Biochemist: An aspartate sits in a target loop, with three light-chain side chains gathered around it. The target is a ubiquitin-like domain-containing protein from Blastocystis, and the binder is an antibody Fv, numbered sequentially along each chain.

Target: MHITAKYFDNVYEFDVEPSDWLLSLKKKISAVTHLATDEVQIMIGDKILHLEKKLSYYGIEEGTELYVFKKKTV

Starting Fv: VH: EVKLQESGPSLVKPSQTLSLTCSVTGDSGKKFEISWIRQFPGNRLEYMGFVLFDDDPDYNPSLKSRISITRDTSKNQYYLDLNSVTTEDTAVYYCANLAKSYWGQGTTVTVSS VL: DIELTQSPATLSVTPGNSVSISCRASQSSNKDNYGIVVFWYQQKSHESPRLLIKYNSILESGIPSRFSGSGSGTDFTLSINSVETEDLAVYFCQQTYDDLRTFGGGTKLEIK

This is the structural model for those sequences.
């Protein structure tokens, strides 16, 4: 299925499967945004996505738009 | 187009259980999330909890001891039970899908003897 | 726990003037160091809340461009340029902390 992730003014496109783990998607986003994997914050609606879940857990489907933020580190 | 409608009693006595239904109509189908939010006199909004497709519900910790959110997917209905109510539970109760910004019109519940 | 403090509680404005509404988070990140992201809602009398601004600054589809959002960290702002009489409402900010949604106390905008 085809999804998008927006980081600032950039829109990135991905082909993913519902059975994929969020960690896998997080790594793909890390590669294109140049954020460290543990800095990647992904949101759908007002919810933050956690890496130990599958994409299907959050209802990610064809055409889903995700939003990416840099996670604050201490 | 998806529509949400709350229904249930407008008056509940203290110590009883408040039971509300959220009916979802339209093409909502699959992994539709329902949250319950209430609005007290004076406008303050309080998130009560949510339920998503095959998952256990998630509750506001302040209500966890007396709240239950359930669903019947065959009827496309979602239920709120709030036990042991007091006058402080008087509010307008909304069901909503916050991810897609769908809100019901709200139902006013007064808790009074 | 993240509390959202809105100010002011009430605004009174003449149509055509501009206003700003402040939302302050009690801390800059949730327990997993995720940054605070704010959504803004409008609620007119006898209506349910309506989403105006998502993800701090993104205008929801169908919302007039006189509405805008800004901010990051702990300080977030909803701005209304050239207020119109139809903007009479209560405005709320909202964020999510570890799946717990919290709302600001609301700001009532009155039109003179």
């Amino acid at each position: 299925m085809h999804i998008t992730a927006k980081y600032f003014d950039n829109v990135y496109e991905f082909d993913v499967e519902p059975s994929d783990w969020l960690l896998s998607l997080k790594k793909k986003i890390s590669a294109v945004t140049h954020l460290a994997t543990d800095e990647v914050q992904i949101m759908i609606g007002d919810k933050i996505l956690h890496l130990e879940k599958k994409l299907s857990y959050y209802g990610i489907e064809e055409g889903t738009e995700l939003y990416v933020f840099k996670k604050k580190t201490v | 187009e998806v529509k949400l409608q709350e229904s249930g009693p407008s008056l509940v006595k203290p110590s009883q259980t408040l039971s509300l239904t959220c009916s979802v109509t339209g093409d909502s189908g699959k992994k539709f999330e329902i949250s319950w939010i209430r609005q007290f006199p004076g406008n303050r909004l309080e998130y009560m909890g949510f339920v998503l497709f095959d998952d256990d519900p998630d509750y506001n910790p302040s209500l966890k001891s007396r709240i239950s959110i359930t669903r019947d997917t065959s009827k496309n209905q979602y239920y709120l039970d709030l036990n042991s109510v007091t006058t402080e539970d008087t509010a307008v109760y909304y069901c909503a899908n916050l991810a897609k910004s769908y809100w019901g019109q709200g139902t006013t519940v007064t808790v009074s003897s | 726990d993240i509390e959202l403090t809105q100010s002011p509680a009430t605004l009174s404005v003449t149509p055509g003037n501009s206003v700003s509404i402040s939302c302050r988070a009690s801390q800059s990140s949730n327990k997993d160091n995720y940054g605070i992201v704010v959504f803004w809602y409008q609620q007119k009398s006898h209506e349910s809340p309506r989403l105006l601004i998502k993800y701090n600054s993104i205008l929801e589809s169908g919302i007039p461009s006189r509405f805008s959002g800004s901010g990051s960290g702990t300080d977030f702002t909803l701005s209304i340029n050239s207020v119109e009489t139809e903007d009479l409402a209560v405005y709320f900010c909202q964020q999510t902390y570890d799946d717990l949604r919290t709302f600001g106390g609301g700001t009532k905008l009155e039109i003179k």

Structural biologist: That is target D46, met by light Q94, T96 and R101. Nearby lie the target's nonpolar M43, Y67 and F69, and its lysines K47, K71 and K72. Every structure and binding change here, however believable, is computed rather than measured.

Biochemist: The starting design is the current lead. What does light Y55->L do?

Structural biologist: Computed binding drops sharply. In CDR-L2, the tyrosine lies against target M43, G45, Y67 and F69 and hydrogen-bonds to the G45 backbone. Leucine has neither ring nor hydroxyl, and the candidate finds no reliable pose.

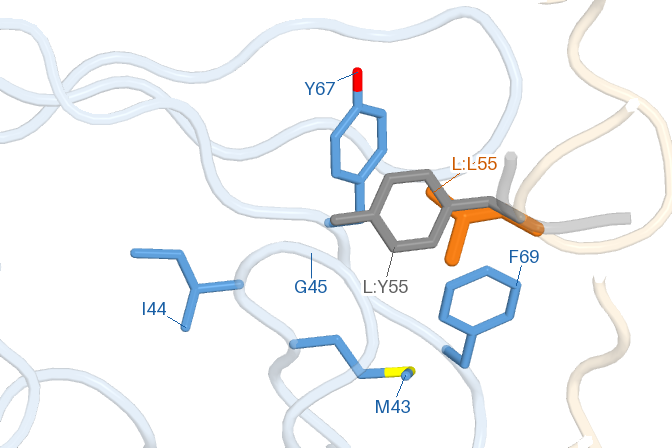
Light Y55->L near target M43, G45, Y67 and F69, with the old side chain gray, the new one orange and target residues blue. The close-ups each come from a single predicted structure, whose polar contacts are dashed; the description keeps to bonds found in a majority of the models.

Biochemist: How about light Y34->F with light R101->L?

Structural biologist: Computed binding goes down. Position 34, in CDR-L1, leaves target Q41, I48 and K71 for K72. In CDR-L3, leucine still touches target D46 but cannot replace the arginine's salt bridge, and light Q94 loses its hydrogen bond there too. New contacts from heavy D56 and L98 apparently don't compensate. Either swap could be responsible.

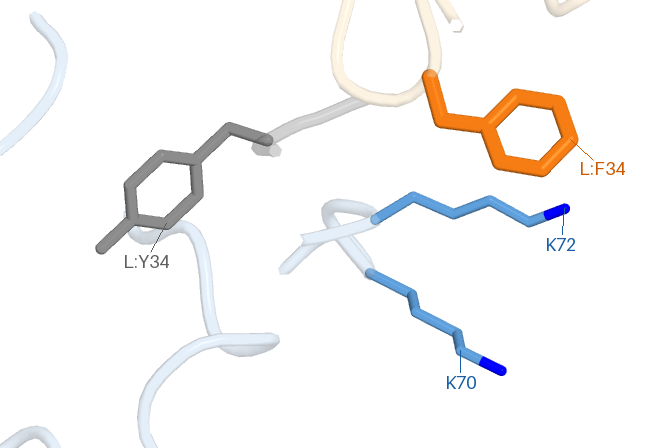
Light Y34->F near target K70 and K72, with the old binder laid onto the new pose.

Biochemist: And light Y55->F with light D99->G?

Structural biologist: Computed binding falls steeply, and the pose becomes uncertain. Light D99 only grazes target K47, so I suspect the tyrosine, though this pair can't establish that.

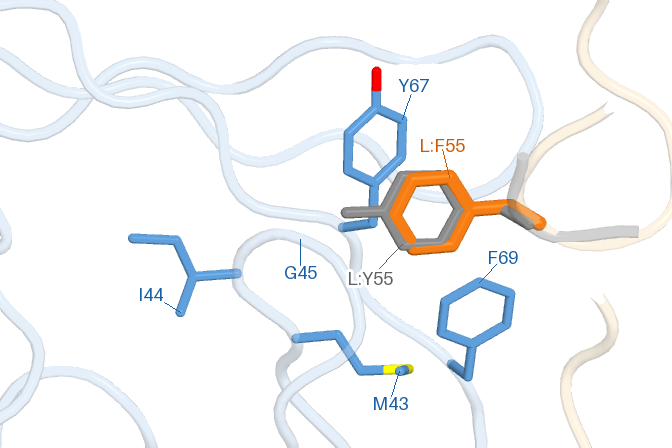
Light Y55->F beside target M43, G45, Y67 and F69.

Biochemist: Then what about light Y55->F alone?

Structural biologist: That is enough for a large fall in computed binding, again without a dependable pose. Phenylalanine keeps the ring and lacks only the hydroxyl, which suggests that the hydrogen bond to target G45 is central.

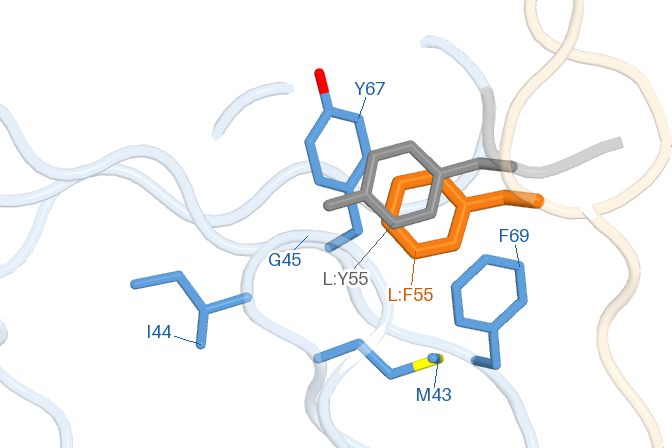
The single swap light Y55->F, with target M43, G45, Y67 and F69.

Biochemist: Light Y55->I?

Structural biologist: Computed binding goes far down, with no settled placement. Isoleucine is nonpolar, like much of that patch, but its short, branched side chain offers target G45 no hydrogen bond.

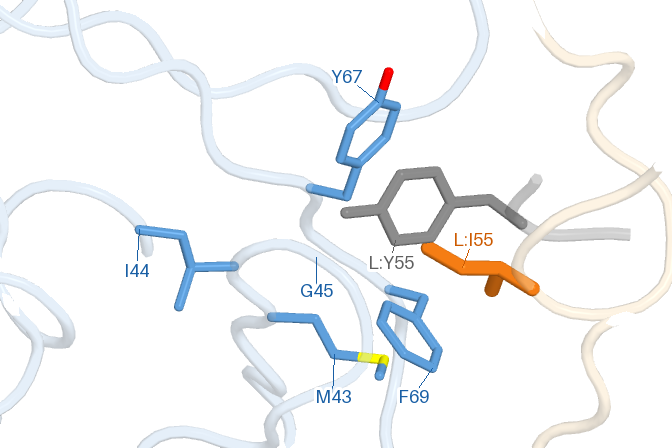
Light Y55->I near target M43, G45, Y67 and F69.

Biochemist: What happens with heavy D55->N and light N33->H?

Structural biologist: Computed binding holds about level. Heavy 55, in CDR-H2, goes from no steady contact to touching target Y57 and hydrogen-bonding to its backbone. Light H33 keeps the backbone-to-backbone bond with target K72 and adds contact with V74, while light D99 bonds to target H50. These extra contacts bring no clear benefit, so the current lead stays.

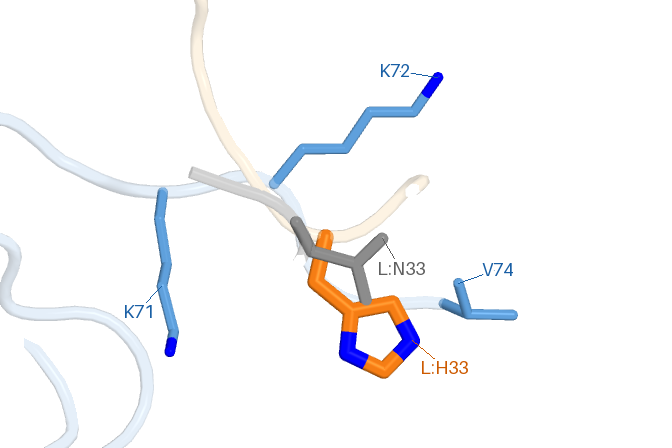
Light N33->H beside target K71, K72 and V74.

Biochemist: Suppose the swaps are light F39->Y and light Y55->D.

Structural biologist: Computed binding plunges, and the complex can't be placed with confidence. F39 normally rests against target G45 and D46, but the effect of adding a hydroxyl is obscured: the short, charged aspartate at 55 could well explain the loss.

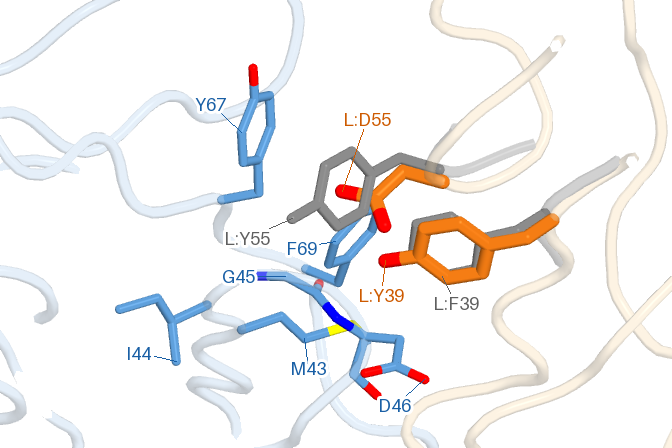
Light F39->Y and Y55->D near target M43, G45, D46 and F69, with the variant laid onto the earlier pose.

Biochemist: And light G35->D with light Y55->K?

Structural biologist: There is a large drop in computed binding, with no trustworthy pose. G35 bonds to target Q41 through its backbone, which aspartate could in principle preserve. Lysine is a flexible, charged substitute for the tyrosine ring, so this says little about position 35.

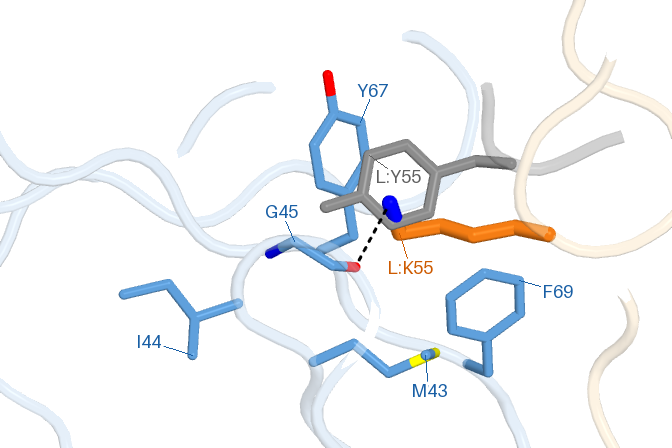
Light Y55->K near target M43, G45, Y67 and F69.

Biochemist: What does heavy A99->Q give?

Structural biologist: Essentially unchanged computed binding. The CDR-H3 alanine just brushes target G45, whereas glutamine lies against I44 and G45. There seems to be room for more side chain, but this polar one earns no place in the current lead.

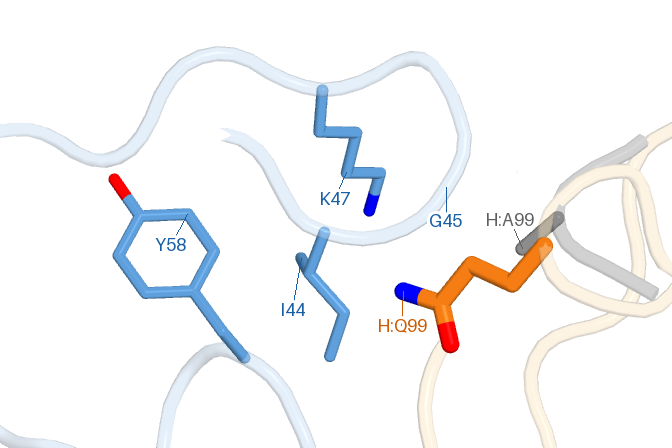
Heavy A99->Q beside target I44, G45 and K47.

Biochemist: How does light Y55->P fare?

Structural biologist: Computed binding sinks a long way, leaving the pose unresolved. Proline can't reproduce the tyrosine's reach or its hydrogen bond, and may also distort the loop.

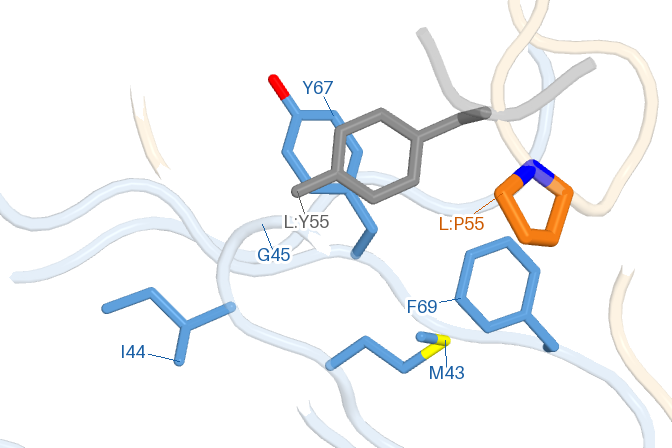
Light Y55->P near target M43, G45, Y67 and F69.

Biochemist: Light D32->E together with light Y55->G?

Structural biologist: Down goes computed binding, by a wide margin, and no convincing pose emerges. Glycine removes the whole side chain at 55, which probably masks any effect on the backbone hydrogen bond between light 32 and target K71.

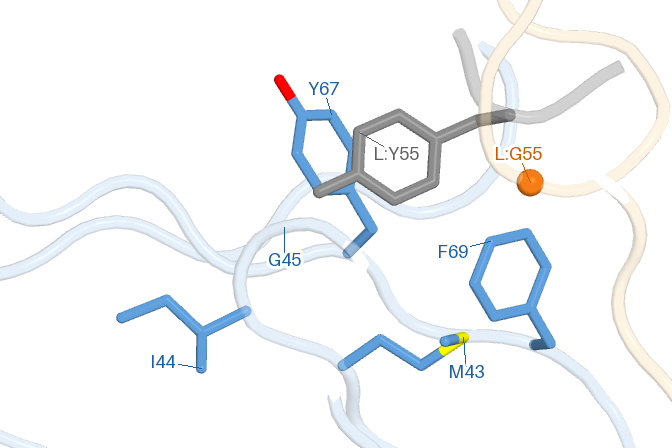
Light Y55->G near target M43, G45, Y67 and F69.

Biochemist: What about heavy D55->G with light V37->D?

Structural biologist: Computed binding declines severely, and the pose is in doubt. Heavy D55 has no steady contact, while light V37 sits against target M43 and F69. Burying a charge on that greasy surface is the likelier cause, although neither swap is isolated.

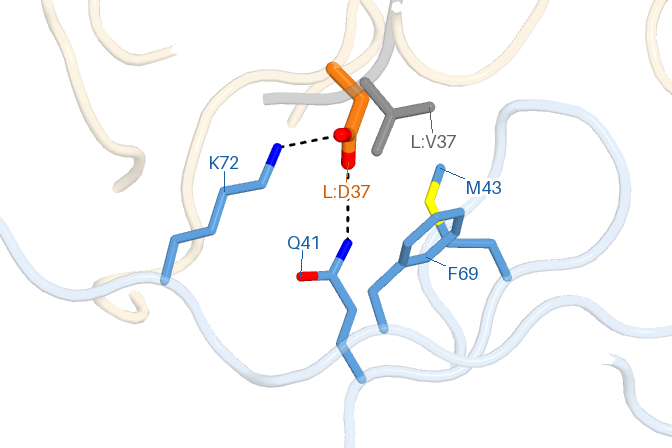
Light V37->D near target Q41, M43 and F69.

Biochemist: And light Y34->F with light D99->F?

Structural biologist: Computed binding is lower, with no secure pose to inspect. Light 34 loses its polar group near target Q41 and K71, and light 99 loses its charge near K47. Both candidates with F34 do worse, but both carry a second swap.

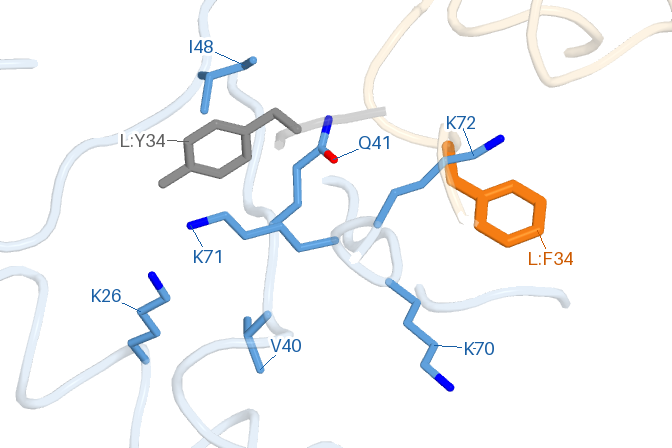
Light Y34->F near target Q41, I48 and K71, with the variant laid onto the earlier pose.

Biochemist: What comes of heavy A99->V?

Structural biologist: Computed binding goes up, making this the current lead. Where alanine skims target G45, valine fits against I44, G45 and K47. Heavy K100 also gains a salt bridge to target E61, and light N30 reaches I48. Since glutamine makes no difference here, compact nonpolar bulk seems to matter more than size alone.

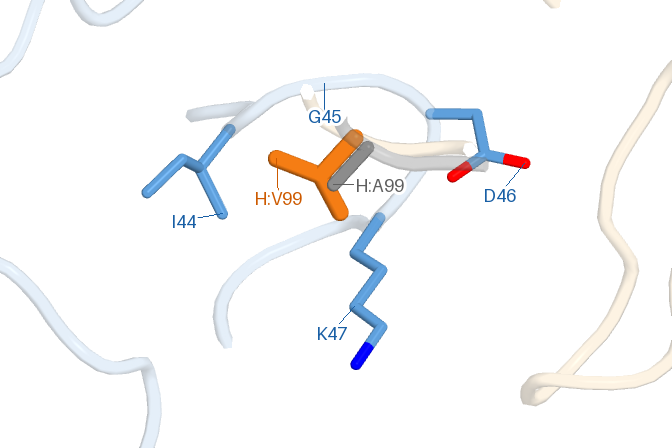
Heavy A99->V beside target I44, G45 and K47.

Biochemist: On that background, heavy G29->A with light D32->T?

Structural biologist: The pair lowers computed binding. Heavy 29 has no steady contact either way, but light 32 loses its backbone bond to target K71. Light G35 lets go of target Q41, light N30 of I48 and heavy K31 of G59, although heavy D55 gains a bond to Y57. CDR-L1 may be shifting, but I can't assign that to one swap. The current lead stands.

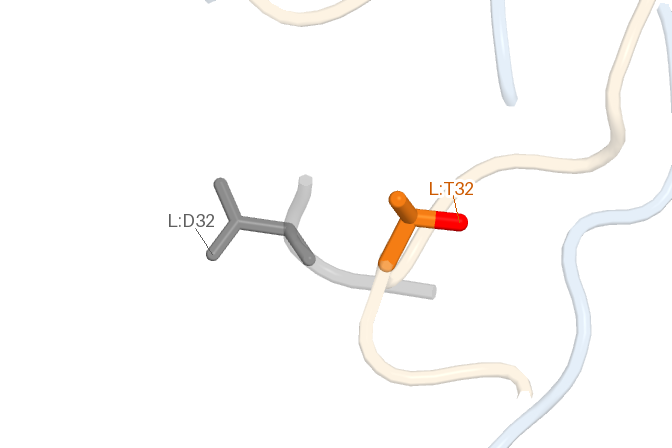
Light D32->T, with the old binder laid onto the new pose and no target residue close enough to draw.

Biochemist: How about heavy D56->E with light Y34->D?

Structural biologist: Computed binding rises, and both swaps enter the current lead. Y34 lies against target Q41, I48, H50 and K71. Aspartate gives up H50, keeps Q41 and I48, and forms a salt bridge with K71. Light V37 gains contact with target F69, while light N30 leaves I48. Heavy 56 has no steady contact before or after, so the salt bridge is the probable, though unproven, source of the gain.

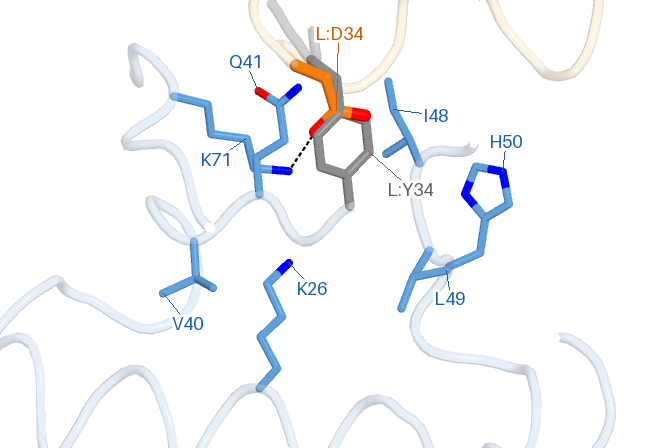
Light Y34->D near target Q41, I48, H50 and K71.

Biochemist: And light G35->V?

Structural biologist: Up goes computed binding, and this becomes the current lead. Valine keeps the backbone hydrogen bond to target Q41 and adds contact with F69 and K71, presumably covering surface that glycine leaves bare. Light S28 gains a hydrogen bond to target K72 and light N33 nestles against it, while light F39 loses contact with M43.

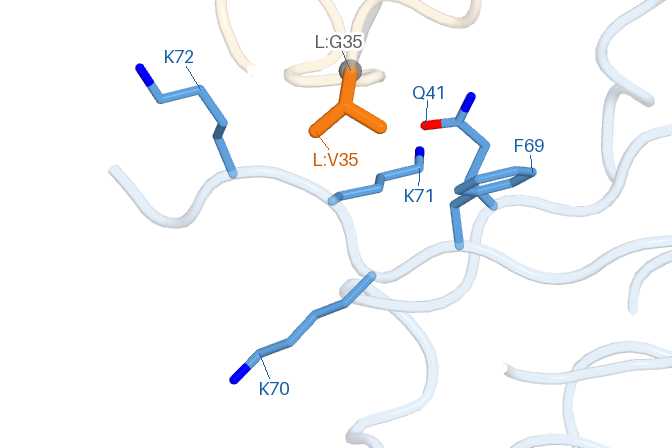
Light G35->V beside target Q41, F69 and K71.

Biochemist: Which design is best overall?

Structural biologist: That one, carrying heavy D56->E and A99->V with light Y34->D and G35->V. Its computed binding is far above the start's, and its interface is confidently predicted.

Final Fv: VH: EVKLQESGPSLVKPSQTLSLTCSVTGDSGKKFEISWIRQFPGNRLEYMGFVLFDDEPDYNPSLKSRISITRDTSKNQYYLDLNSVTTEDTAVYYCANLVKSYWGQGTTVTVSS VL: DIELTQSPATLSVTPGNSVSISCRASQSSNKDNDVIVVFWYQQKSHESPRLLIKYNSILESGIPSRFSGSGSGTDFTLSINSVETEDLAVYFCQQTYDDLRTFGGGTKLEIK

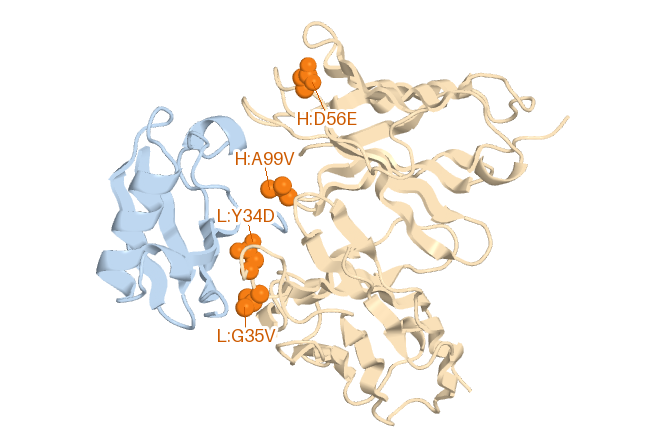
The whole final complex, with the target pale blue, the binder pale orange and side chains that differ from the start as orange spheres.

Biochemist: So what does this target want from a binder?

Structural biologist: Above all, the predictions favor tyrosine at light 55, with its ring against target M43, Y67 and F69 and its hydrogen bond to G45. They also favor compact nonpolar side chains: valine at light 35 and 37 beside target F69, and at heavy 99 beside I44.

The best prediction surrounds target D46 with light Q94, T96 and R101, and pairs light D34 with target K71, heavy E33 with K47 and heavy K100 with E61. It also keeps the CDR-L1 backbone bonds to target Q41, K71 and K72.

The clearest thing to avoid is replacing light Y55, even with phenylalanine. On weaker evidence from paired swaps, the predictions also disfavor a charge at light 37, phenylalanine at light 34, threonine at light 32 and losing the arginine at light 101.